Nanobody mutations at an SdhE interface

The target is the FAD assembly factor SdhE from Gammaproteobacteria.

Target sequence: MSSFPEIRWQCRRGMRELDELLTRFLDTKYADSSSDVQDAFVELLKLSDPELVKLLLTPHRSQIEEINNIIDKIKN

Starting nanobody, numbered sequentially along the chain: QVQLVESGGGSAQPGGSLRLSCAVSGSLYGPELMGWFRQAPGKQRELVARIIKIFGTTNYADSVKGRFTISRDNGWNTVYLQSNSLKPEDSAVYYCNVLDISDDDDSEEDYWGQGTQVTVSS

A model of the two together, with the target as the first chain:
């Protein structure tokens, strides 16, 4: 069984650390998230791999609190 | 070095329209927000419109809601402001703003254009 097959395909970036974080969020939190969080995750998957590395794999913090909120949900 | 270049300003009659463009020269790492601000003589710079990339949300100043529309190209290399039903109160210098992920540290880069004048005759 493969929940959300189109979204799941987009979680596969070819980099183990990214793939693990993105797929873990999809498997454990996505379905129970609000529609706003679900939509933001889908939009976040459209970012480039360098953008995702910076947001998810470094200590980067945005001035835009809503961005920090979803990044924290994915990292944790 | 990133530079923001505004165009499309000028003079308009009341009720007219102008389309402002802001082109990014150089390479952004990952834009988080693009927007437009304006400043009339003797006043503080104020937000006109902005888009936050990953949420797709737009915000407008109350004074321009229903009259102005912010948009961008798919590559986030150009942001636009379609300014309809112009009023003399819209006369100001309009500035493009981009908030970009910093390549060098854990913070962000805040870029501003030099501005383009919009003058609506009274």
């Amino acid at each position: 069984m493969s929940s959300f097959p189109e979204i799941r395909w987009q979680c596969r970036r070819g980099m183990r650390e990214l793939d693990e974080l993105l797929t873990r969020f999809l498997d454990t939190k996505y379905a129970d998230s609000s529609s706003d969080v679900q939509d933001a995750f889908v939009e976040l998957l459209k970012l480039s791999d360098p953008e995702l590395v910076k947001l998810l794999l470094t200590p980067h913090r945005s001035q835009i609190e809503e961005i920090n909120n979803i990044i924290d949900k994915i990292k944790n | 070095q990133v530079q923001l270049v505004e165009s499309g300003g000028g003079s308009a009659q009341p009720g007219g329209s102008l389309r402002l463009s802001c082109a990014v020269s150089g390479s952004l790492y990952g834009p988080e927000l693009m927007g437009w601000f304006r400043q009339a003589p003797g006043k503080q710079r104020e937000l006109v419109a902005r888009i936050i990339k990953i949420f797709g949300t737009t915000n407008y100043a109350d004074s321009v809601k229903g009259r102005f529309t912010i948009s961008r190209d798919n590559g986030w290399n150009t942001v636009y402001l379609q300014s309809n039903s112009l009023k003399p109160e819209d006369s100001a210098v309009y500035y493009c703003n981009v908030l970009d992920i910093s390549d060098d540290d854990d913070s962000e880069e805040d870029y501003w254009g030099q501005g383009t004048q919009v003058t609506v005759s009274s």

All structures and binding outcomes here are computed, not measured.

What happens with valine in place of the binder's Phe55, a CDR2 residue lying against the target's Ala40, Glu66 and Ile67? Predicted binding is reduced, and the starting design remains the incumbent. Valine reaches Glu66 and Ile67 but not Ala40. Other contacts also lapse, including a hydrogen bond from binder Glu32 to target His60, so here the smaller side chain may loosen the wider fit.

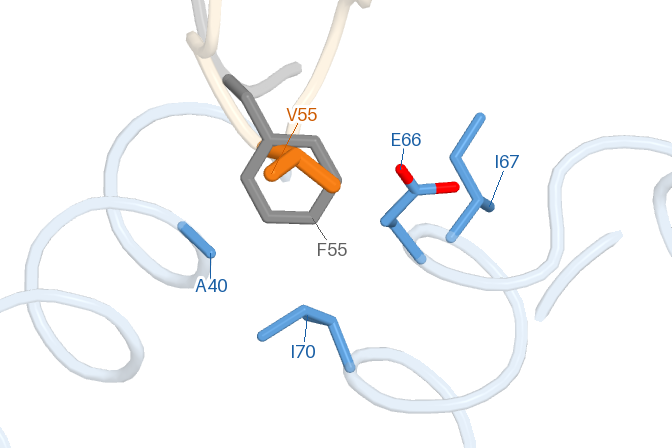
Valine (orange) in place of Phe55 (gray), with target Ala40, Glu66, Ile67 and Ile70 (blue). Here and below, any dashes link polar atoms that lie close in one sampled model; the discussion ignores those that don't recur across predictions.

How does the binder fare with leucine in place of Gly30, which grazes target Glu51 from CDR1? Computed binding goes down sharply, and no reliable pose emerges. The loop may need glycine's small size or backbone freedom.

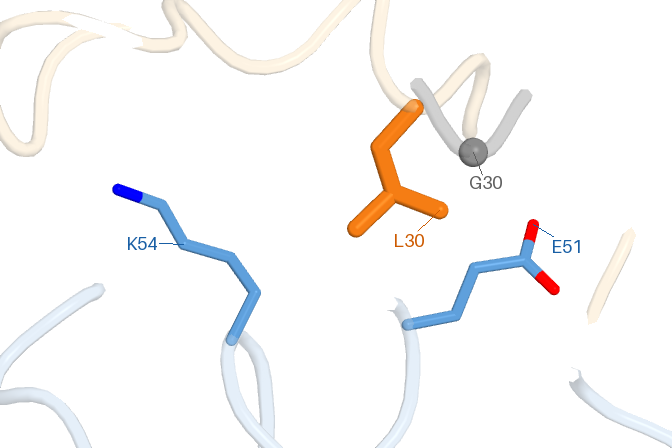
Leucine in place of Gly30, near target Glu51 and Lys54.

What follows from asparagine in place of Leu99, a CDR3 residue resting on target Gln63 and Ile64? Predicted binding is greatly reduced, and the binder cannot be placed with confidence. Although similar in size to leucine, polar asparagine is probably a poor partner for the hydrocarbon side chain of Ile64.

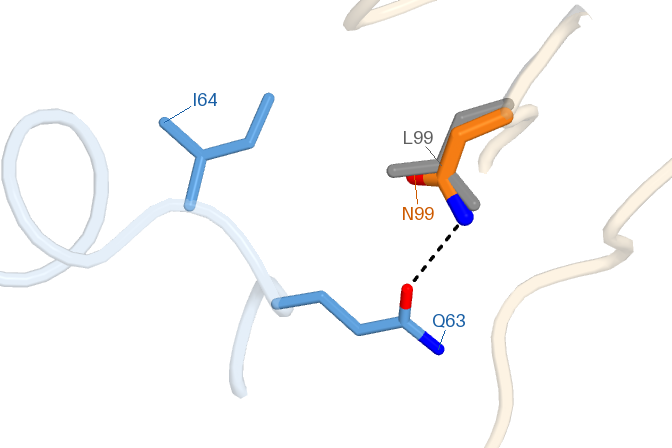
Asparagine in place of Leu99, beside target Gln63 and Ile64.

Ile54 in CDR2 nestles against target Leu44, Leu47 and Ile67, so what does asparagine in its place do? The mutation is predicted to weaken binding severely, leaving no dependable pose. These helical target residues form a hydrophobic patch, where an amide would probably shed water without finding hydrogen bonds in return.

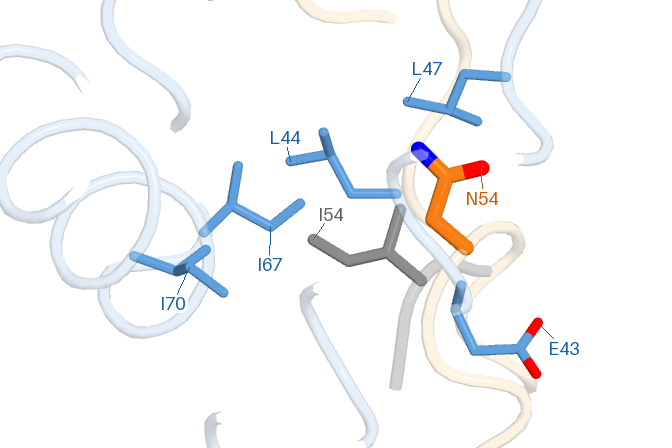
Asparagine in place of Ile54, overlaid on the earlier pose among target Leu44, Leu47 and Ile67.

What about asparagine in place of Leu33, which contacts target Ile64 from CDR1? Computed binding falls steeply, and the bound arrangement becomes uncertain. The likely cost lies in bringing a polar amide up to Ile64.

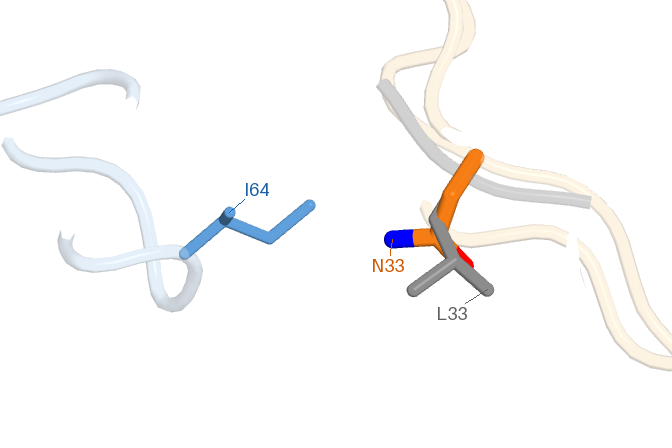
Asparagine in place of Leu33, next to target Ile64.

How does a candidate fare with serine in place of Tyr29, valine in place of Ile52, threonine in place of Phe55 and aspartate in place of Ser107? Tyr29 touches target Pro50 and Lys54 and hydrogen-bonds to the Pro50 backbone. Ile52 meets target Ile64 and Ile67, Phe55 covers target Ala40, Glu66 and Ile67, and Ser107 skims target His60. Predicted binding is greatly reduced, with no trustworthy pose. Shrinking several side chains may remove too much packing, though no single mutation can be blamed.

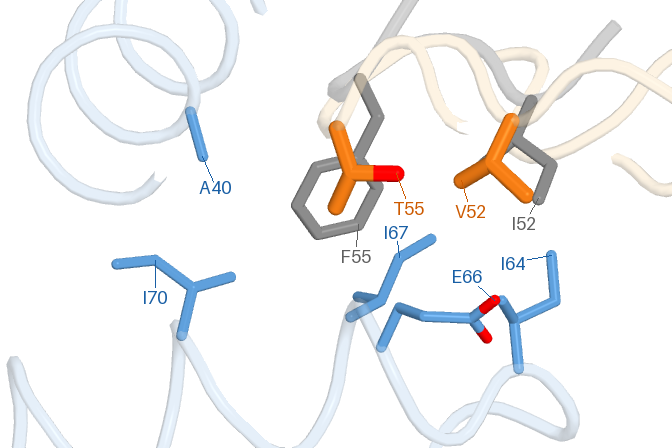
Threonine in place of Phe55 and valine in place of Ile52, with target Ala40, Ile64, Glu66 and Ile67.

What comes of glycine in place of Leu33, the CDR1 contact with target Ile64? Predicted binding is improved, and this candidate becomes the incumbent. Glycine hardly reaches Ile64, but binder Arg50 now lies against it. Binder Asn59 and Asp110 gain hydrogen bonds to target Glu66 and Gln63, respectively, while binder Tyr29 loses its hold on target Pro50 and Lys54. Removing the side chain may let the binder settle differently, which suggests that asparagine's problem was its amide more than the loss of leucine.

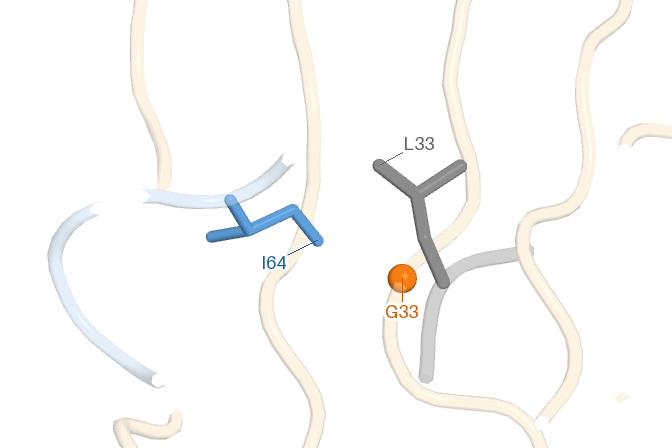
Glycine in place of Leu33, next to target Ile64.

With Gly33 carried forward, what is the effect of serine in place of Lys53, threonine in place of Phe55, isoleucine in place of Leu99 and valine in place of Asp103? Lys53 touches target Leu47 and forms a salt bridge with target Glu51, while Phe55 spans target Ala40, Glu66, Ile67 and Ile70. Leu99 meets target Gln63 and Ile64, and Asp103 grazes target Lys54. Computed binding goes down. Ile99 keeps leucine's contacts, but Ser53 and Val103 find no steady partner, and Thr55 holds only Glu66. Its new hydrogen bond there may not repay the lost salt bridge and packing.

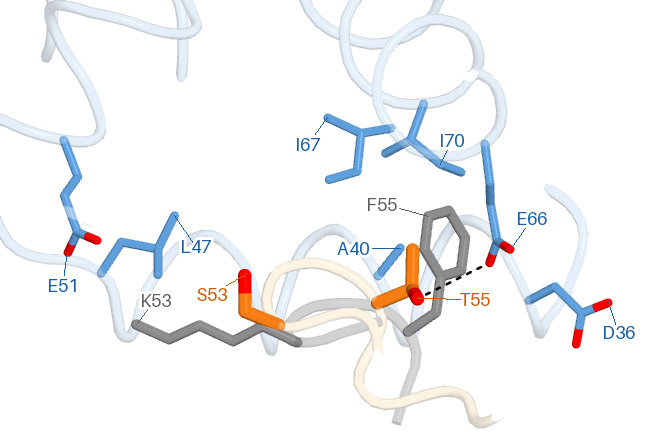
Threonine in place of Phe55 and serine in place of Lys53, with target Leu47, Glu51, Glu66 and Ile67.

What happens with leucine in place of Tyr29, methionine in place of Phe55, glutamate in place of Asp106 and valine in place of Asp110? Tyr29 now only brushes target Pro50 and Glu51, and Phe55 covers target Ala40, Glu66, Ile67 and Ile70. Asp106 rests on target Pro59, and Asp110 hydrogen-bonds to target Gln63. Predicted binding is essentially unchanged, so the incumbent stays. Met55 retains Glu66 and Ile70, and Glu106 retains Pro59, while Val110 loses the hydrogen bond. That bond and the aromatic rings appear dispensable, although opposing effects could be cancelling.

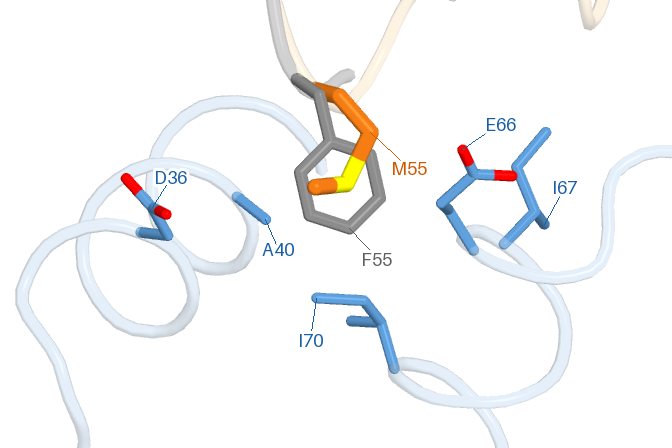
Methionine in place of Phe55, with target Ala40, Glu66, Ile67 and Ile70.

What results from threonine in place of Pro31, glutamine in place of Phe55, glycine in place of Leu99 and asparagine in place of Ser102? Pro31 skims target Glu51, Phe55 covers the patch around target Ile67, Leu99 meets target Gln63 and Ile64, and Ser102 makes a backbone hydrogen bond with target Lys54. The set is predicted to weaken binding greatly, and no convincing pose remains. Lost nonpolar cover at binder positions 55 and 99 is a plausible cause, but neither is isolated here.

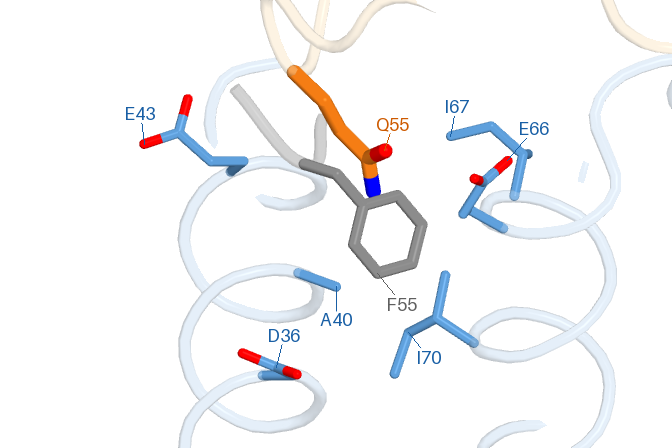
Glutamine in place of Phe55, with target Ala40, Glu66, Ile67 and Ile70.

How does leucine do in place of Ile101, the CDR3 residue lying on target Glu51, Lys54 and Leu55? Computed binding goes down sharply. The pose shifts, so that Leu101 touches target Ile64 and forms a backbone-to-backbone hydrogen bond with target Gln63. Binder Arg50, Ile52 and Asn59 each lose a contact. In this setting, merely moving a side-chain branch seems enough to upset the fit.

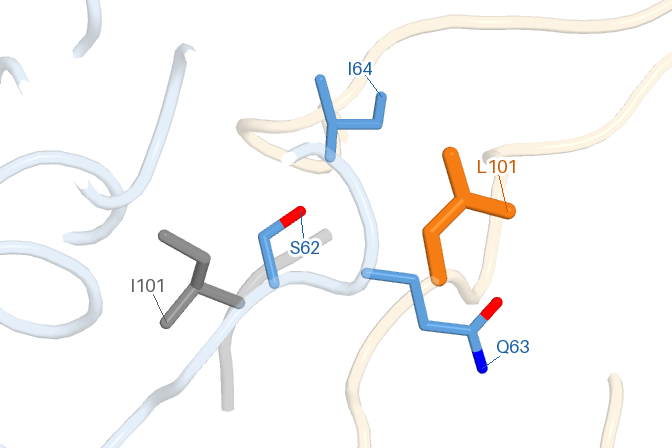
Leucine in place of Ile101, with the old binder overlaid on the new pose near target Ser62, Gln63 and Ile64.

What about serine in place of Lys53, leucine in place of Ile54, serine in place of Ile101 and glycine in place of Ser102? Lys53 pairs with target Glu51, and Ile54 sits among target Glu43, Leu44, Leu47 and Ile67. Ile101 covers target Glu51, Lys54 and Leu55, and Ser102 bonds to that lysine. Predicted binding is greatly reduced. Gly102 keeps the backbone bond, but the salt bridge disappears, Leu54 trades Glu43 and Leu44 for target Leu55, and Ser101 holds only Lys54. New backbone bonds from CDR3 to Lys54 apparently cannot compensate.

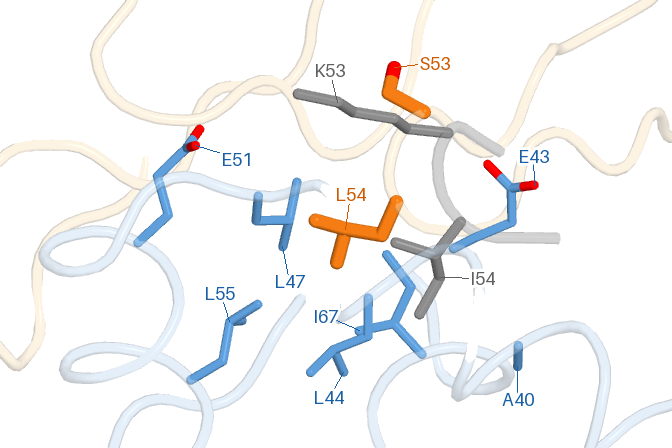
Leucine in place of Ile54 and serine in place of Lys53, with target Leu44, Leu47, Glu51 and Leu55.

With Gly33 present, what does leucine do in place of Gly30, which still lies at the edge of target Glu51? Computed binding drops steeply, again without a reliable pose. The repeated result suggests a local need for room or flexibility that the change at binder position 33 does not relieve.

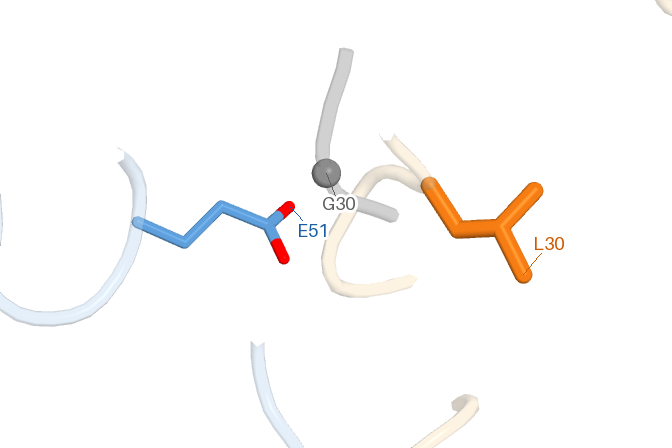
Leucine in place of Gly30, near target Glu51.

What follows from leucine in place of Ile54, arginine in place of Ser107, alanine in place of Glu108 and glutamate in place of Asp110? Ile54 occupies the patch around target Leu47, and Ser107 skims target His60. Glu108 hydrogen-bonds to target Ser62 and Gln63, and Asp110 also bonds to Gln63. Predicted binding is reduced. Glu110 keeps its bond and Arg107 remains peripheral, but Ala108 loses glutamate's bonds, and binder Leu54 and Lys53 both miss Leu47. Either loss could contribute.

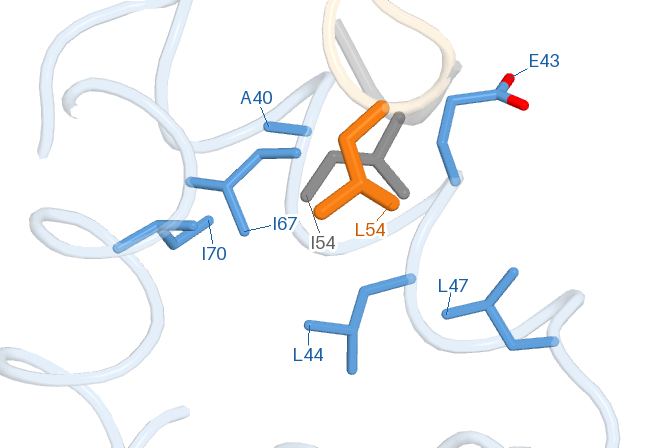
Leucine in place of Ile54, among target Glu43, Leu44, Leu47 and Ile67.

How does a candidate fare with valine in place of Phe55, leucine in place of Ile101, valine in place of Asp103 and aspartate in place of Glu108? Phe55 covers target Ala40, Glu66, Ile67 and Ile70, and Ile101 lies on target Glu51, Lys54 and Leu55. Asp103 grazes that lysine, and Glu108 bonds to target Ser62 and Gln63. Computed binding goes up, and all these mutations pass into the new incumbent.

Leu101 keeps isoleucine's partners and adds target His60, while Asp108 hydrogen-bonds to His60 and the Gln63 backbone. Val55 touches only Glu66, and Val103 stays marginal. Val55 and Leu101 each reduced predicted binding when tried alone, so their effects seem to depend on the surrounding sequence. A better CDR3 fit around His60 may explain the gain, but the credit belongs to the set.

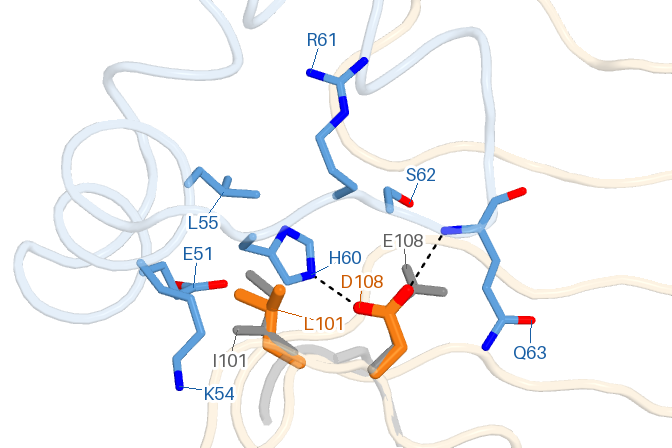
Aspartate in place of Glu108 and leucine in place of Ile101, with target Lys54, Leu55, His60 and Gln63.

What does tyrosine do in place of Ile54, which now contacts target Glu43, Leu44, Leu47, Ile67 and Ile70? It is predicted to weaken binding. The ring reaches target Leu55 but gives up Glu43 and Ile70, and binder Lys53 loses both Leu47 and its salt bridge to target Glu51. The added bulk probably displaces this neighbor.

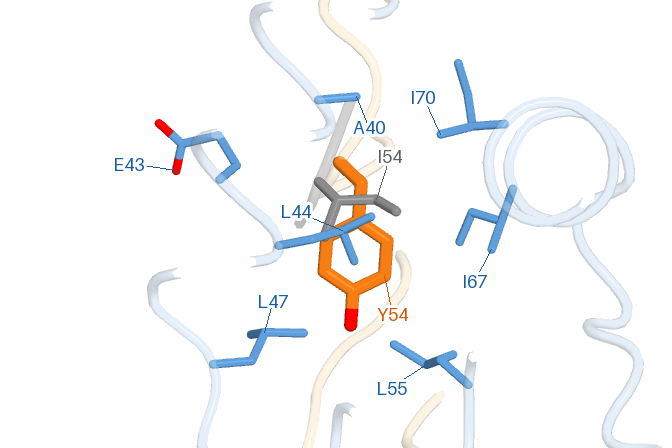
Tyrosine in place of Ile54, among target Leu44, Leu47, Leu55 and Ile67.

What comes of lysine in place of Tyr29, phenylalanine in place of Ile54, asparagine in place of Ser102 and tyrosine in place of Asp105? Tyr29 brushes target Pro50, Glu51 and Lys54, Ile54 fills the hydrophobic patch, and Ser102 and Asp105 make backbone bonds with target Lys54. Predicted binding is greatly reduced. Those bonds survive, and binder Asp108 gains a salt bridge to Lys54 but leaves the backbone of target Gln63. Binder Lys53 again loses its partners, suggesting crowding by the ring, though the other mutations may contribute.

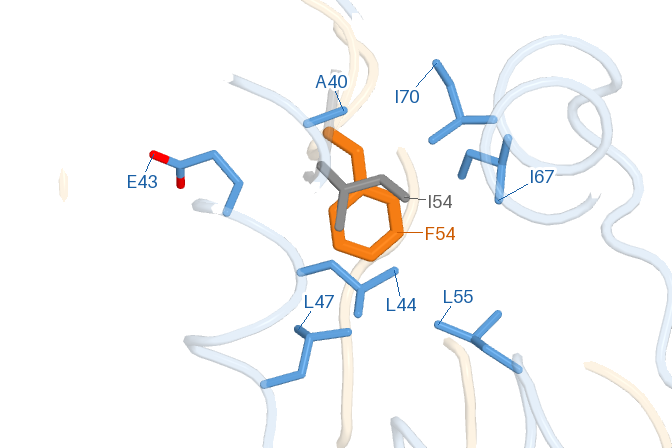
Phenylalanine in place of Ile54, among target Leu44, Leu47, Leu55 and Ile67.

What is the effect of arginine in place of Pro31, phenylalanine in place of Ile52, tyrosine in place of Ile54 and asparagine in place of Asp110? Pro31 and Asp110 lightly touch target Glu51 and Gln63, respectively. Ile52 lies on target Ile64, Glu66 and Ile67, beside the patch that Ile54 fills. Computed binding goes down sharply, and the binder has no clear placement. Two rings so close together may overfill the space around Ile67.

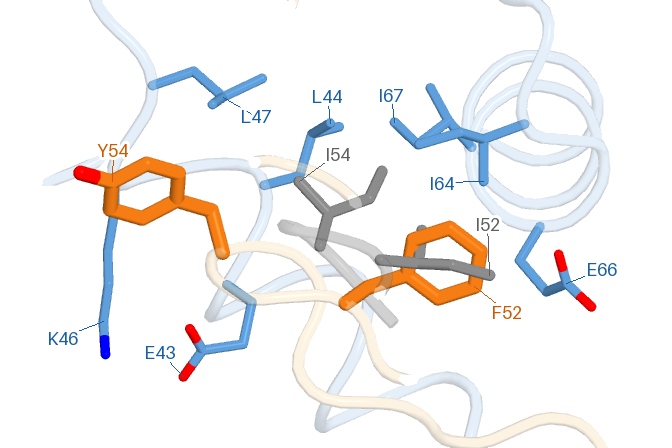
Tyrosine in place of Ile54 and phenylalanine in place of Ile52, with target Leu44, Leu47, Ile64 and Ile67.

How does tryptophan fare in place of Ile54, amid target Glu43, Leu44, Leu47, Ile67 and Ile70? It is predicted to weaken binding greatly. Tryptophan extends to target Leu55 and Ile71, but binder Lys53 loses target Leu47 and Glu51, and binder Val55 leaves target Glu66. Its wider reach seems to come at its neighbors' expense.

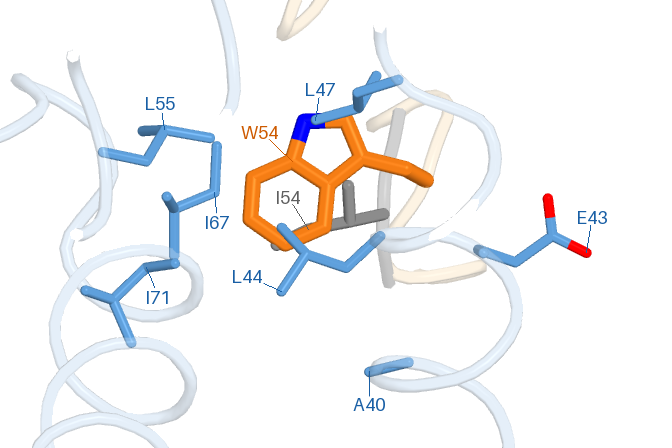
Tryptophan in place of Ile54, among target Leu44, Leu47, Leu55, Ile67 and Ile71.

The best design overall is the incumbent carrying Gly33, Val55, Leu101, Val103 and Asp108. Its predicted binding is greatly improved over the start, and its interface is modelled with moderate confidence.

Final sequence: QVQLVESGGGSAQPGGSLRLSCAVSGSLYGPEGMGWFRQAPGKQRELVARIIKIVGTTNYADSVKGRFTISRDNGWNTVYLQSNSLKPEDSAVYYCNVLDLSVDDDSDEDYWGQGTQVTVSS

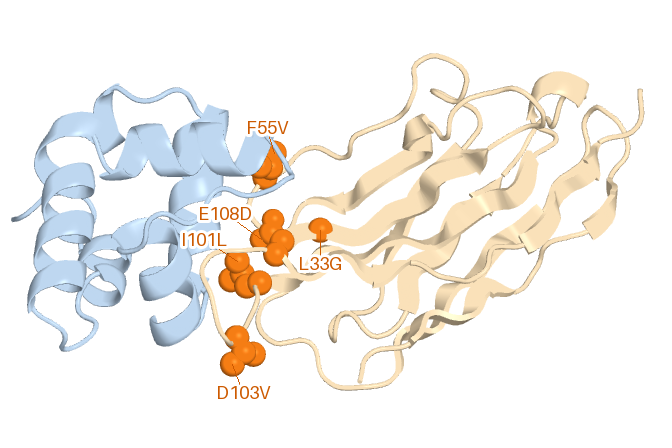
The final complex, with the target pale blue, the binder pale orange and side chains that differ from the start as orange spheres.

Against SdhE, the predictions favor medium-sized aliphatic side chains at the center of the interface. Binder Ile54 fits among target Leu44, Leu47, Ile67 and Ile70, binder Ile52 and Leu99 cover target Ile64, and binder Leu101 lies on target Lys54 and Leu55. Polar contacts surround them: binder Lys53 pairs with target Glu51, Glu32 with target Ser62, Asn59 with target Glu66, and Asp108 with target His60 and Gln63, while Ser102 and Asp105 make backbone bonds with target Lys54.

The predictions also favor glycine at binder positions 30 and 33, and support Val55, Leu101, Val103 and Asp108 only as a group. They argue against asparagine at binder positions 33, 54 and 99, aromatic rings at 54, and changes that cost Lys53 its salt bridge.